Designing a nanobody against Pichia prefoldin subunit 1

The target is subunit 1 of Pichia prefoldin, a chaperone complex that delivers unfolded proteins to the cytosolic chaperonin. The site combines two helical stretches with a beta hairpin, offering charged helix faces, several hydrophobic side chains and a strand edge available for backbone hydrogen bonds.

Target sequence: MSDVKQMVMEMQVQLSKHREELQRTLNTIENVSRNNSLIEKSMKDIKNSNEKFVWESVGRAFVKIPITEYEIEMKSKIRDNIESMNNLNKKKHYLETSIKNTMDSLKKVIGTQ

Starting nanobody, 121 residues: QVQLVESGGALVQPGGSLRLSCAASGFTYRIYFSRWYRQAPGKEREWVAGIYHRDGTTKYEDSVKGRFTISRDDARNTVYLQMNSLKPEDTAVYYCAKEVPPRIGEWKDYWGQGTQVTVSS

Here is the predicted structure of the unmutated complex.
Amino acid sequence: MSDVKQMVMEMQVQLSKHREELQRTLNTIENVSRNNSLIEKSMKDIKNSNEKFVWESVGRAFVKIPITEYEIEMKSKIRDNIESMNNLNKKKHYLETSIKNTMDSLKKVIGTQ
Amino acid sequence: QVQLVESGGALVQPGGSLRLSCAASGFTYRIYFSRWYRQAPGKEREWVAGIYHRDGTTKYEDSVKGRFTISRDDARNTVYLQMNSLKPEDTAVYYCAKEVPPRIGEWKDYWGQGTQVTVSS
């Protein structure tokens, strides 16, 4: 009796922890994807403007920088964001699988009672 | 706390040399970009040079190419601007800025207080 009850409680705690972590992972994926979309829109708007320089927000200041250097910076940020999203998607898959397996195991334990 | 402190600004004659330093403290080890900017009296703050810390790539504004060199010393957590063949038009307050990613998909910039460079007879 106490061994089965303890096992069920441990599965429920693990499930709760993994669901919270999955939600944080999903929120981070969404934020990174939106950041990339904003970067892409910014570069498109600048390309359409025929300007040679942009005013970049650096902290709380605006500074003048050539568009060519701005584009290099933005492309590097997009690349880093893509690498991060690949790692987050692997974590998402792991958590989804772990949650499913824990739920299936819990179902079996409860069903034999 | 994160701090950037510039030093090395001075009065120098035309043709002279100076080395500016930007010492960082309280930063994470992952600095993304370091850049030097300058602001002459009555003018906008403008980019001068940059270094991308991932691969060491350096870039320079056209008017300083061949005269200025940006470099880094990771052991001292310091970025330098070696300025040779200085001209009166290089007179400005020089600012160091560093960009770090404190979280995935987020970028934050830090500024130093600036150091005055004056090129005059």

At the outset, the binder's CDR1 and CDR2 face the target helix that carries Glu69, Glu73, Ser76 and Asp80. Its framework lies against the hairpin around target Val63 and Lys64, while CDR3 reaches both the hairpin and the helices. All structures and outcomes here are computed, and none has been confirmed by experiment. Each round makes one or more swaps in the incumbent, the best design so far.

1. The first round is Y32L/G105A. Binder Tyr32, in CDR1, lies against target Ser76, Lys77 and Asp80 and hydrogen-bonds with them, while Gly105, in CDR3, grazes target Val32, Asn35 and Asn81. With both swaps in place, the binder is predicted to underperform the incumbent. The variant has no reliable pose, and this round cannot apportion the loss between the swaps.

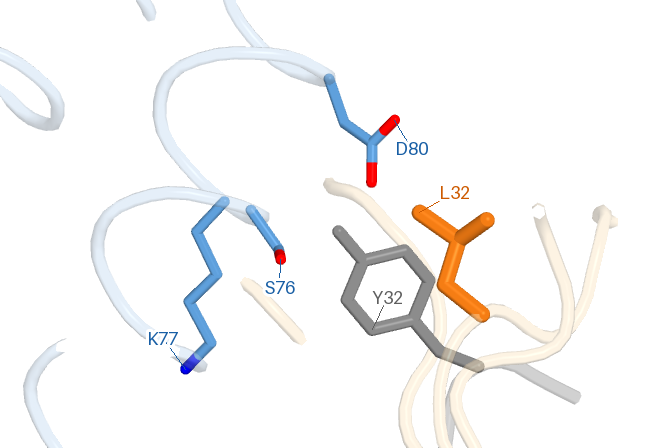
Y32L beside target Ser76, Lys77 and Asp80, with the old side chain gray, the new one orange and target residues blue. Only one of the repeated predictions is pictured each time, with dashes for its possible hydrogen bonds; the description keeps to bonds found in a majority of the models.

2. G105A now comes alone, adding a methyl where the binder skims target Val32, Asn35 and Asn81. When it is modeled, the complex is destabilized, and the starting design stays. No dependable pose emerges. Alanine may crowd this spot or restrict the backbone, at least as the loop currently sits.

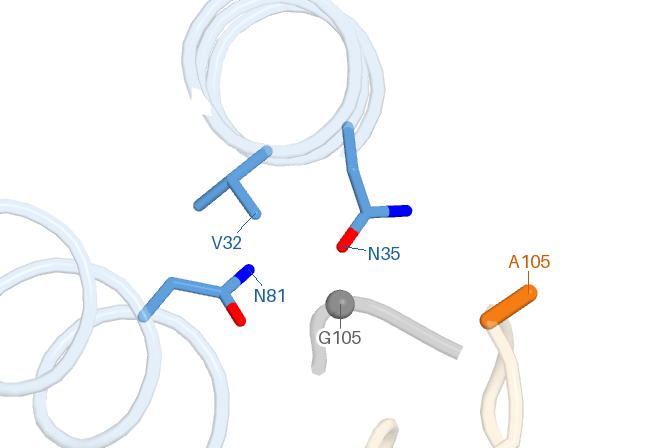
G105A laid onto the earlier design's pose, near target Val32, Asn35 and Asn81.

3. F33L replaces a CDR1 ring that rests on target Glu73. Taken on its own, it appears to favor binding greatly in the prediction, and the variant becomes the incumbent. Leu33 still rests on Glu73, binder Arg35 gains a salt bridge to target Glu56, and binder Tyr32 loses its hydrogen bond to Asp80. The smaller side chain may let neighboring Arg35 settle better among the target's carboxylates.

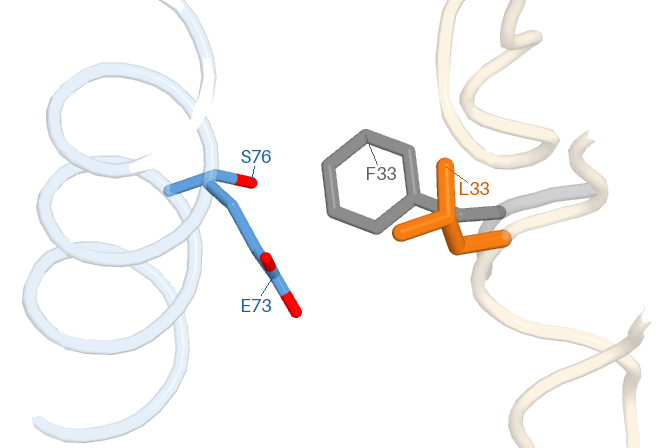
F33L with target Glu73 and Ser76.

4. Y32L is tried on the Leu33 background. The binder's tyrosine hydrogen-bonds to target Ser76 and to the backbone of Ser76 and Lys77, and leans on Lys77 and Asp80. The variant's predicted affinity is far lower than the incumbent's. It cannot be placed with confidence, but leucine has no hydroxyl, and this background may depend on those polar contacts.

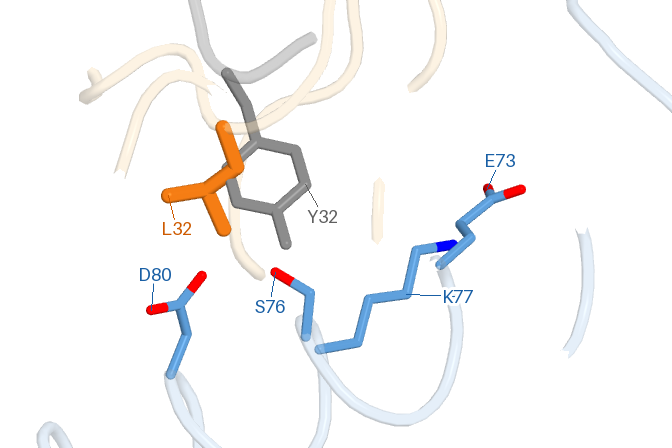
Y32L with target Glu73, Ser76, Lys77 and Asp80.

5. R54V/K59Y removes two positive charges from CDR2. Binder Arg54 forms salt bridges with target Asp80 and Glu83, and Lys59 lies along target Glu69 and Ile72. The modeled variant engages the target far less strongly than the incumbent does. Its pose is uncertain. Losing charge opposite an acidic helix is a plausible cause, though neither swap is isolated.

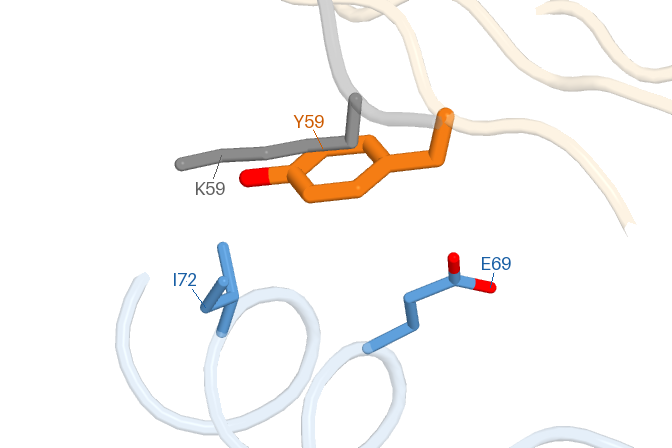
K59Y with target Glu69 and Ile72.

6. G105A returns, now alongside Leu33, with the glycine still just brushing target Val32, Asn35 and Asn81. With alanine in place, the binder is predicted to fall far short of the incumbent. Again there is no trustworthy pose, and the CDR1 change seems to have done nothing to accommodate alanine here.

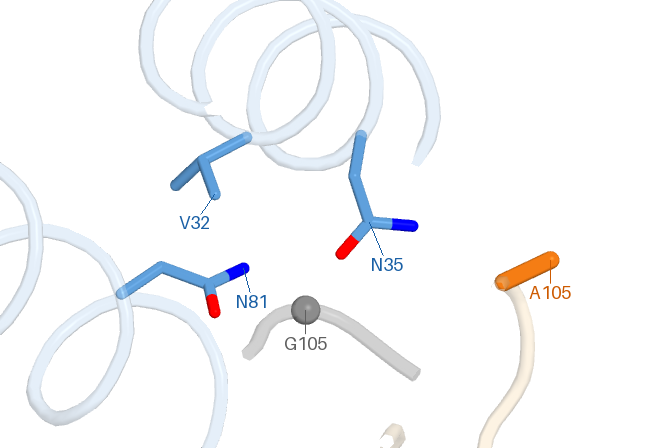
G105A overlaid on the earlier design's pose, with target Val32, Asn35 and Asn81.

7. D109Q alters a CDR3 residue that sits against target Val58 and hydrogen-bonds to the backbone of Gly59, at the hairpin turn. When it is modeled, the complex is severely destabilized. No clear pose results. The short carboxylate probably suits the turn in a way that a longer, neutral amide cannot match.

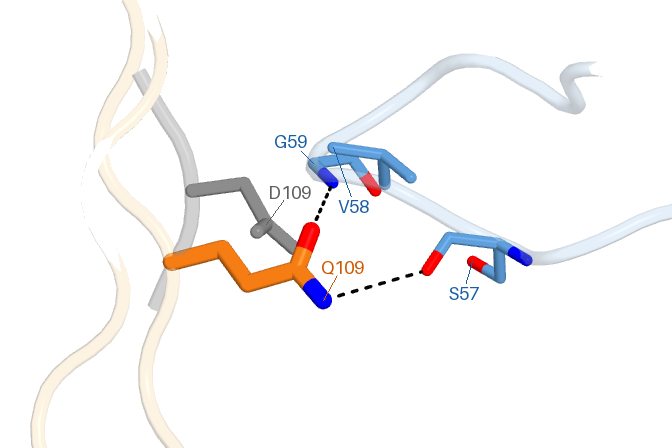
D109Q with target Ser57, Val58 and Gly59.

8. Next is Y52F/G105D. Binder Tyr52, in CDR2, covers target Ile72, Glu73 and Ser76 and hydrogen-bonds to Glu69 and the Glu73 backbone; Gly105 skims target Val32, Asn35 and Asn81. Taken together, the swaps are predicted to disfavor binding heavily. The pose is unresolved, and the missing hydroxyl, the new charge or both could be responsible.

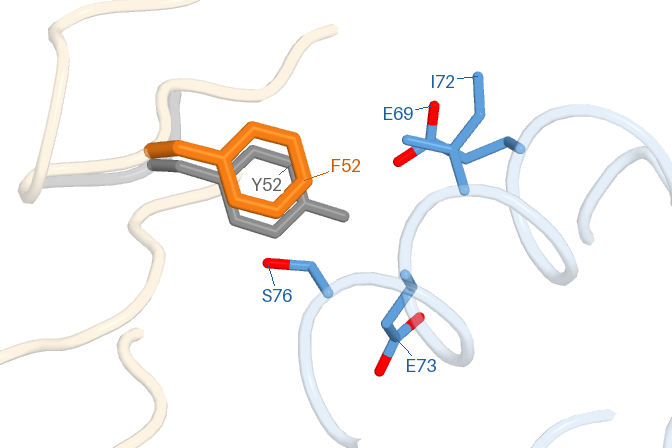
Y52F with target Glu69, Ile72, Glu73 and Ser76.

9. Y32L/P101A pairs a CDR1 swap with one in CDR3. Binder Tyr32 holds target Ser76, Lys77 and Asp80, whereas Pro101 has no lasting target contact. The variant's predicted affinity is higher than the incumbent's, and both swaps carry forward. Leu32 only grazes Asp80, but binder Ile104 gains target Ser84, and Trp107 gains target Ile39 and Asn81. Since Y32L alone does badly on the same background, P101A makes the difference, perhaps by freeing CDR3 to settle against the helices. Whether it would help without Leu32 is untested.

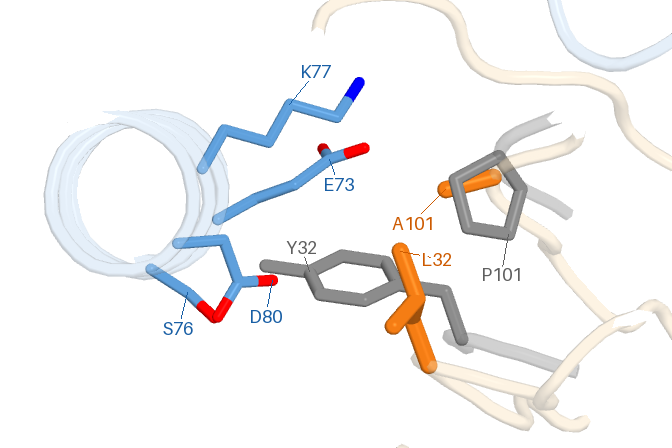
Y32L/P101A with target Glu73, Ser76, Lys77 and Asp80.

10. Y52S/R54I changes two CDR2 residues. Tyr52 spans the target helix from Glu69 to Ser76, and Arg54 pairs with target Asp80 and Glu83 while lying against the like-charged Arg79. The variant is computed to engage the target far less strongly than the incumbent. No credible pose is found; giving up ring packing and salt bridges together may leave CDR2 too little grip.

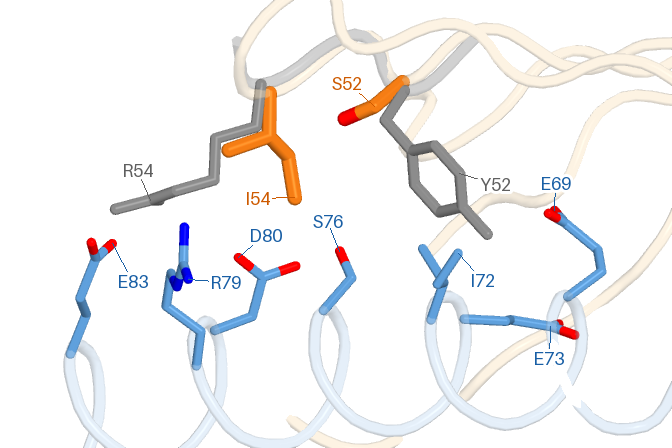
Y52S/R54I laid onto the earlier design's pose, with target Glu69, Ile72, Glu73, Ser76, Arg79, Asp80 and Glu83.

11. Y52V puts a short, branched side chain in place of the binder ring that contacts target Glu69, Ile72, Glu73 and Ser76. With valine there, the binder is expected to underperform the incumbent by a wide margin. Val52 scarcely reaches Ile72 and Ser76, and the hydrogen bonds are gone. Those losses probably matter when nothing else in the binder changes to offset them.

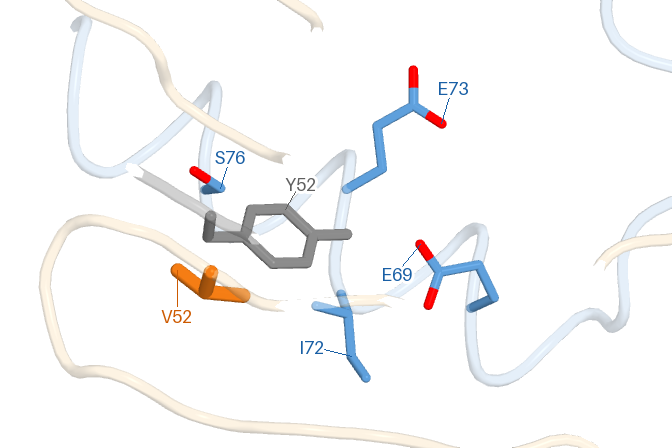
Y52V with target Glu69, Ile72, Glu73 and Ser76.

12. Y52D/G105A replaces the same helix-bound tyrosine, along with the glycine that now brushes only target Asn35 and Asn81. When the pair is modeled, the complex is greatly destabilized. Asp52 forms a salt bridge with target Arg79, Ala105 meets Asn35, and binder Arg54 gains a hydrogen bond to Ser76. However, Arg54 loses target Glu83, Leu33 loses target Glu73, and Trp107 loses target Ile39. The new contacts apparently cannot repay the missing ring and these wider losses.

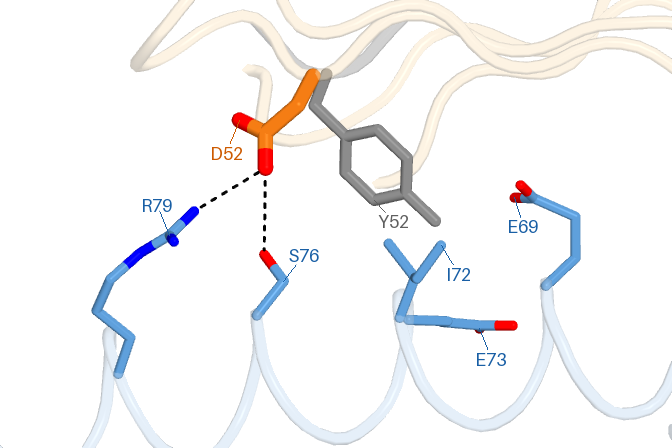
Y52D with target Glu69, Ile72, Glu73, Ser76 and Arg79.

13. K108Y changes a CDR3 lysine that makes no persistent contact with the target. Taken on its own, it appears binding-neutral in the model, and the incumbent stays. Tyr108 finds no steady partner either, which likely explains the indifference.

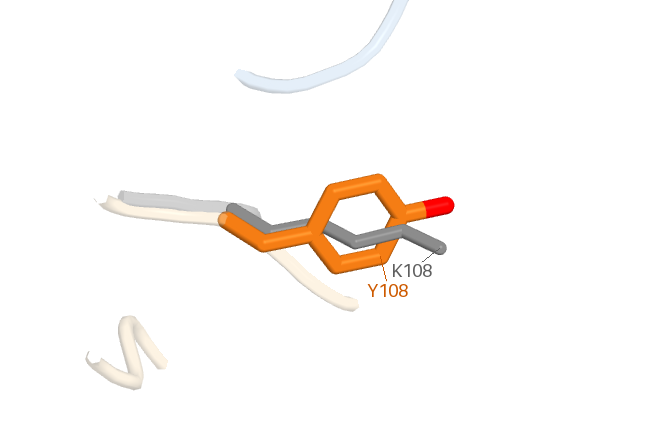
K108Y, with no target residue close enough to draw.

14. In R35K/Y52R, the binder's Arg35 starts out salt-bridged to target Glu56, Glu69 and Glu73, and Tyr52 lies on the helix beside the latter two. The variant's computed affinity is far lower than the incumbent's. There is no firm pose to inspect. Lysine may be unable to span several carboxylates as a guanidinium does, but the change at position 52 could equally be the cause.

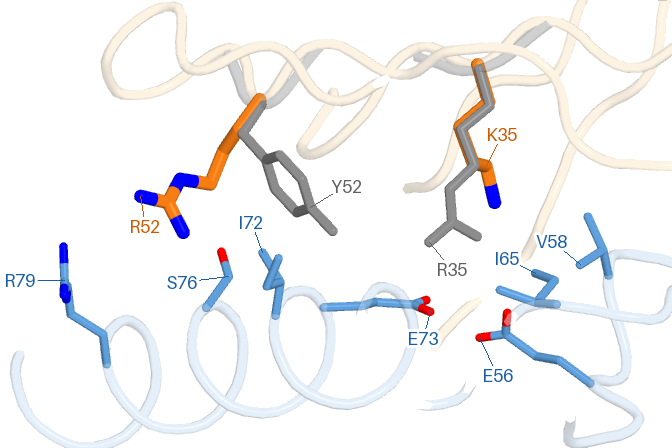
R35K/Y52R laid onto the earlier design's pose, with target Glu56, Val58, Ile65, Ile72, Glu73, Ser76 and Arg79.

15. R30Q/Y52F neutralizes a CDR1 arginine that only brushes target Asp80 and removes the Tyr52 hydroxyl, a hydrogen-bond partner for target Glu69 and the Glu73 backbone. The modeled variant engages the target far less strongly than the incumbent. Its placement is unreliable. Both Phe52 variants fare badly, hinting that a ring here needs its hydroxyl, although each carries a second swap.

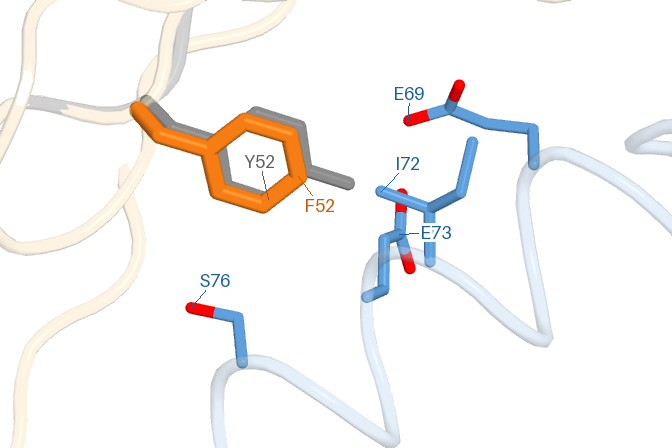
Y52F beside target Glu69, Ile72, Glu73 and Ser76.

16. Y52A/R103G trims the binder's tyrosine, which covers target Ile72, Glu73 and Ser76, and a CDR3 arginine with no stable target contact. With both in place, the binder is predicted to roughly match the incumbent, which is retained. Ala52 hardly reaches Ile72 and Ser76, and Gly103 has no steady partner. Binder Glu99 gains packing against target Glu73, Trp107 trades target Ile39 for Asp80, and Glu44 loses target Trp55. The contacts do not readily explain the contrast with valine. A more flexible CDR3 may compensate, or alanine may simply fit better.

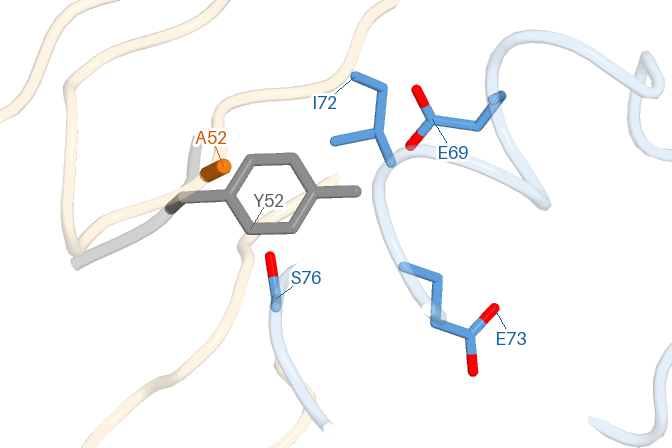
Y52A with target Glu69, Ile72, Glu73 and Ser76.

17. R30K/G105T alters two light contacts: binder Arg30 with target Asp80, and binder Gly105 with target Asn35 and Asn81. When the pair is modeled, the complex is stabilized, and this variant becomes the incumbent. Lys30 has no regular contact, while Thr105 nestles against target Val32 and Asn35; binder Trp107 lets go of Ile39 and Asn81. Threonine's packing is a plausible source of the gain, but neither swap is isolated. The lone alanine swaps precede Y32L/P101A, so room for a side chain here may depend on the loop's setting.

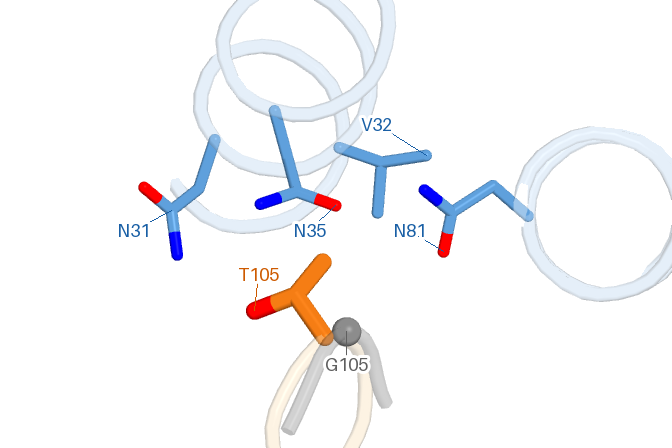
G105T with target Asn31, Val32, Asn35 and Asn81.

18. K59D reverses the charge of the CDR2 lysine lying along target Glu69 and Ile72. Taken on its own, it is predicted to disfavor binding strongly and is dropped. The binder adopts a different pose, in which Asp59 pairs with target Arg24. Repulsion from Glu69 and the loss of lysine's long aliphatic stem probably undermine the original arrangement.

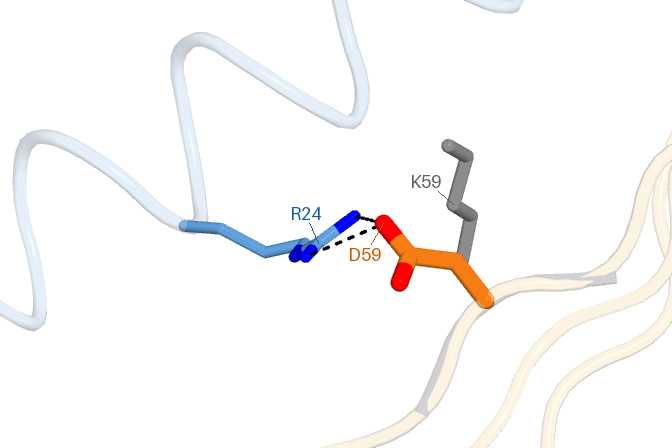
K59D with target Arg24, the earlier binder overlaid on the variant's pose.

The best design comes from round 17 and carries R30K/Y32L/F33L/P101A/G105T. It is predicted to bind far better than the start, with a confidently modeled interface.

Final sequence: QVQLVESGGALVQPGGSLRLSCAASGFTYKILLSRWYRQAPGKEREWVAGIYHRDGTTKYEDSVKGRFTISRDDARNTVYLQMNSLKPEDTAVYYCAKEVAPRITEWKDYWGQGTQVTVSS

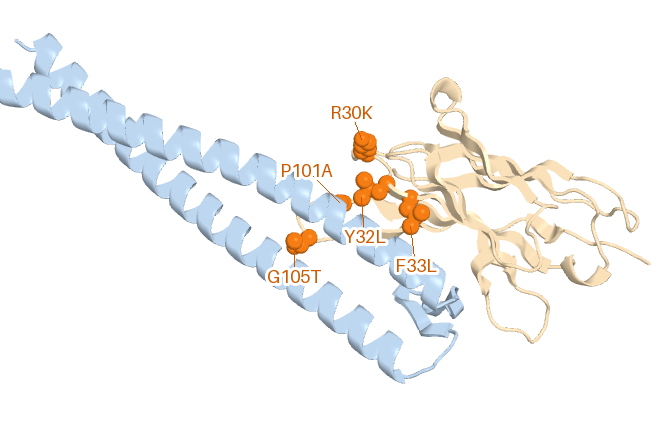
The whole final complex, with the target pale blue, the binder pale orange and side chains that differ from the start as orange spheres.

Against the target's acidic helix, the predictions favor long, basic binder side chains: Arg35 among target Glu56, Glu69 and Glu73, Arg54 at Glu83, and Lys59 along Glu69 and Ile72. Beside them, they favor leucine over phenylalanine at binder position 33, and tyrosine at 52 for both packing and hydrogen bonds. At the hairpin, binder Asp109 holds the turn. Framework Tyr37, Glu44, Arg45, Trp47 and Trp111 supply packing and backbone hydrogen bonds there, though none is varied.

In CDR3, the predictions favor Ala101 in company with Leu32, and Thr105 in company with Lys30. Binder Ile104, Thr105 and Trp107 then lie against the helices, and Glu99 pairs with target Lys77. The models argue against an acid at binder position 59, glutamine at 109, and Leu32 or Ala105 while Pro101 remains. They also discourage replacing Tyr52, since only Y52A/R103G breaks even, and every combination tried that removes Arg35 or Arg54 is predicted to bind far worse.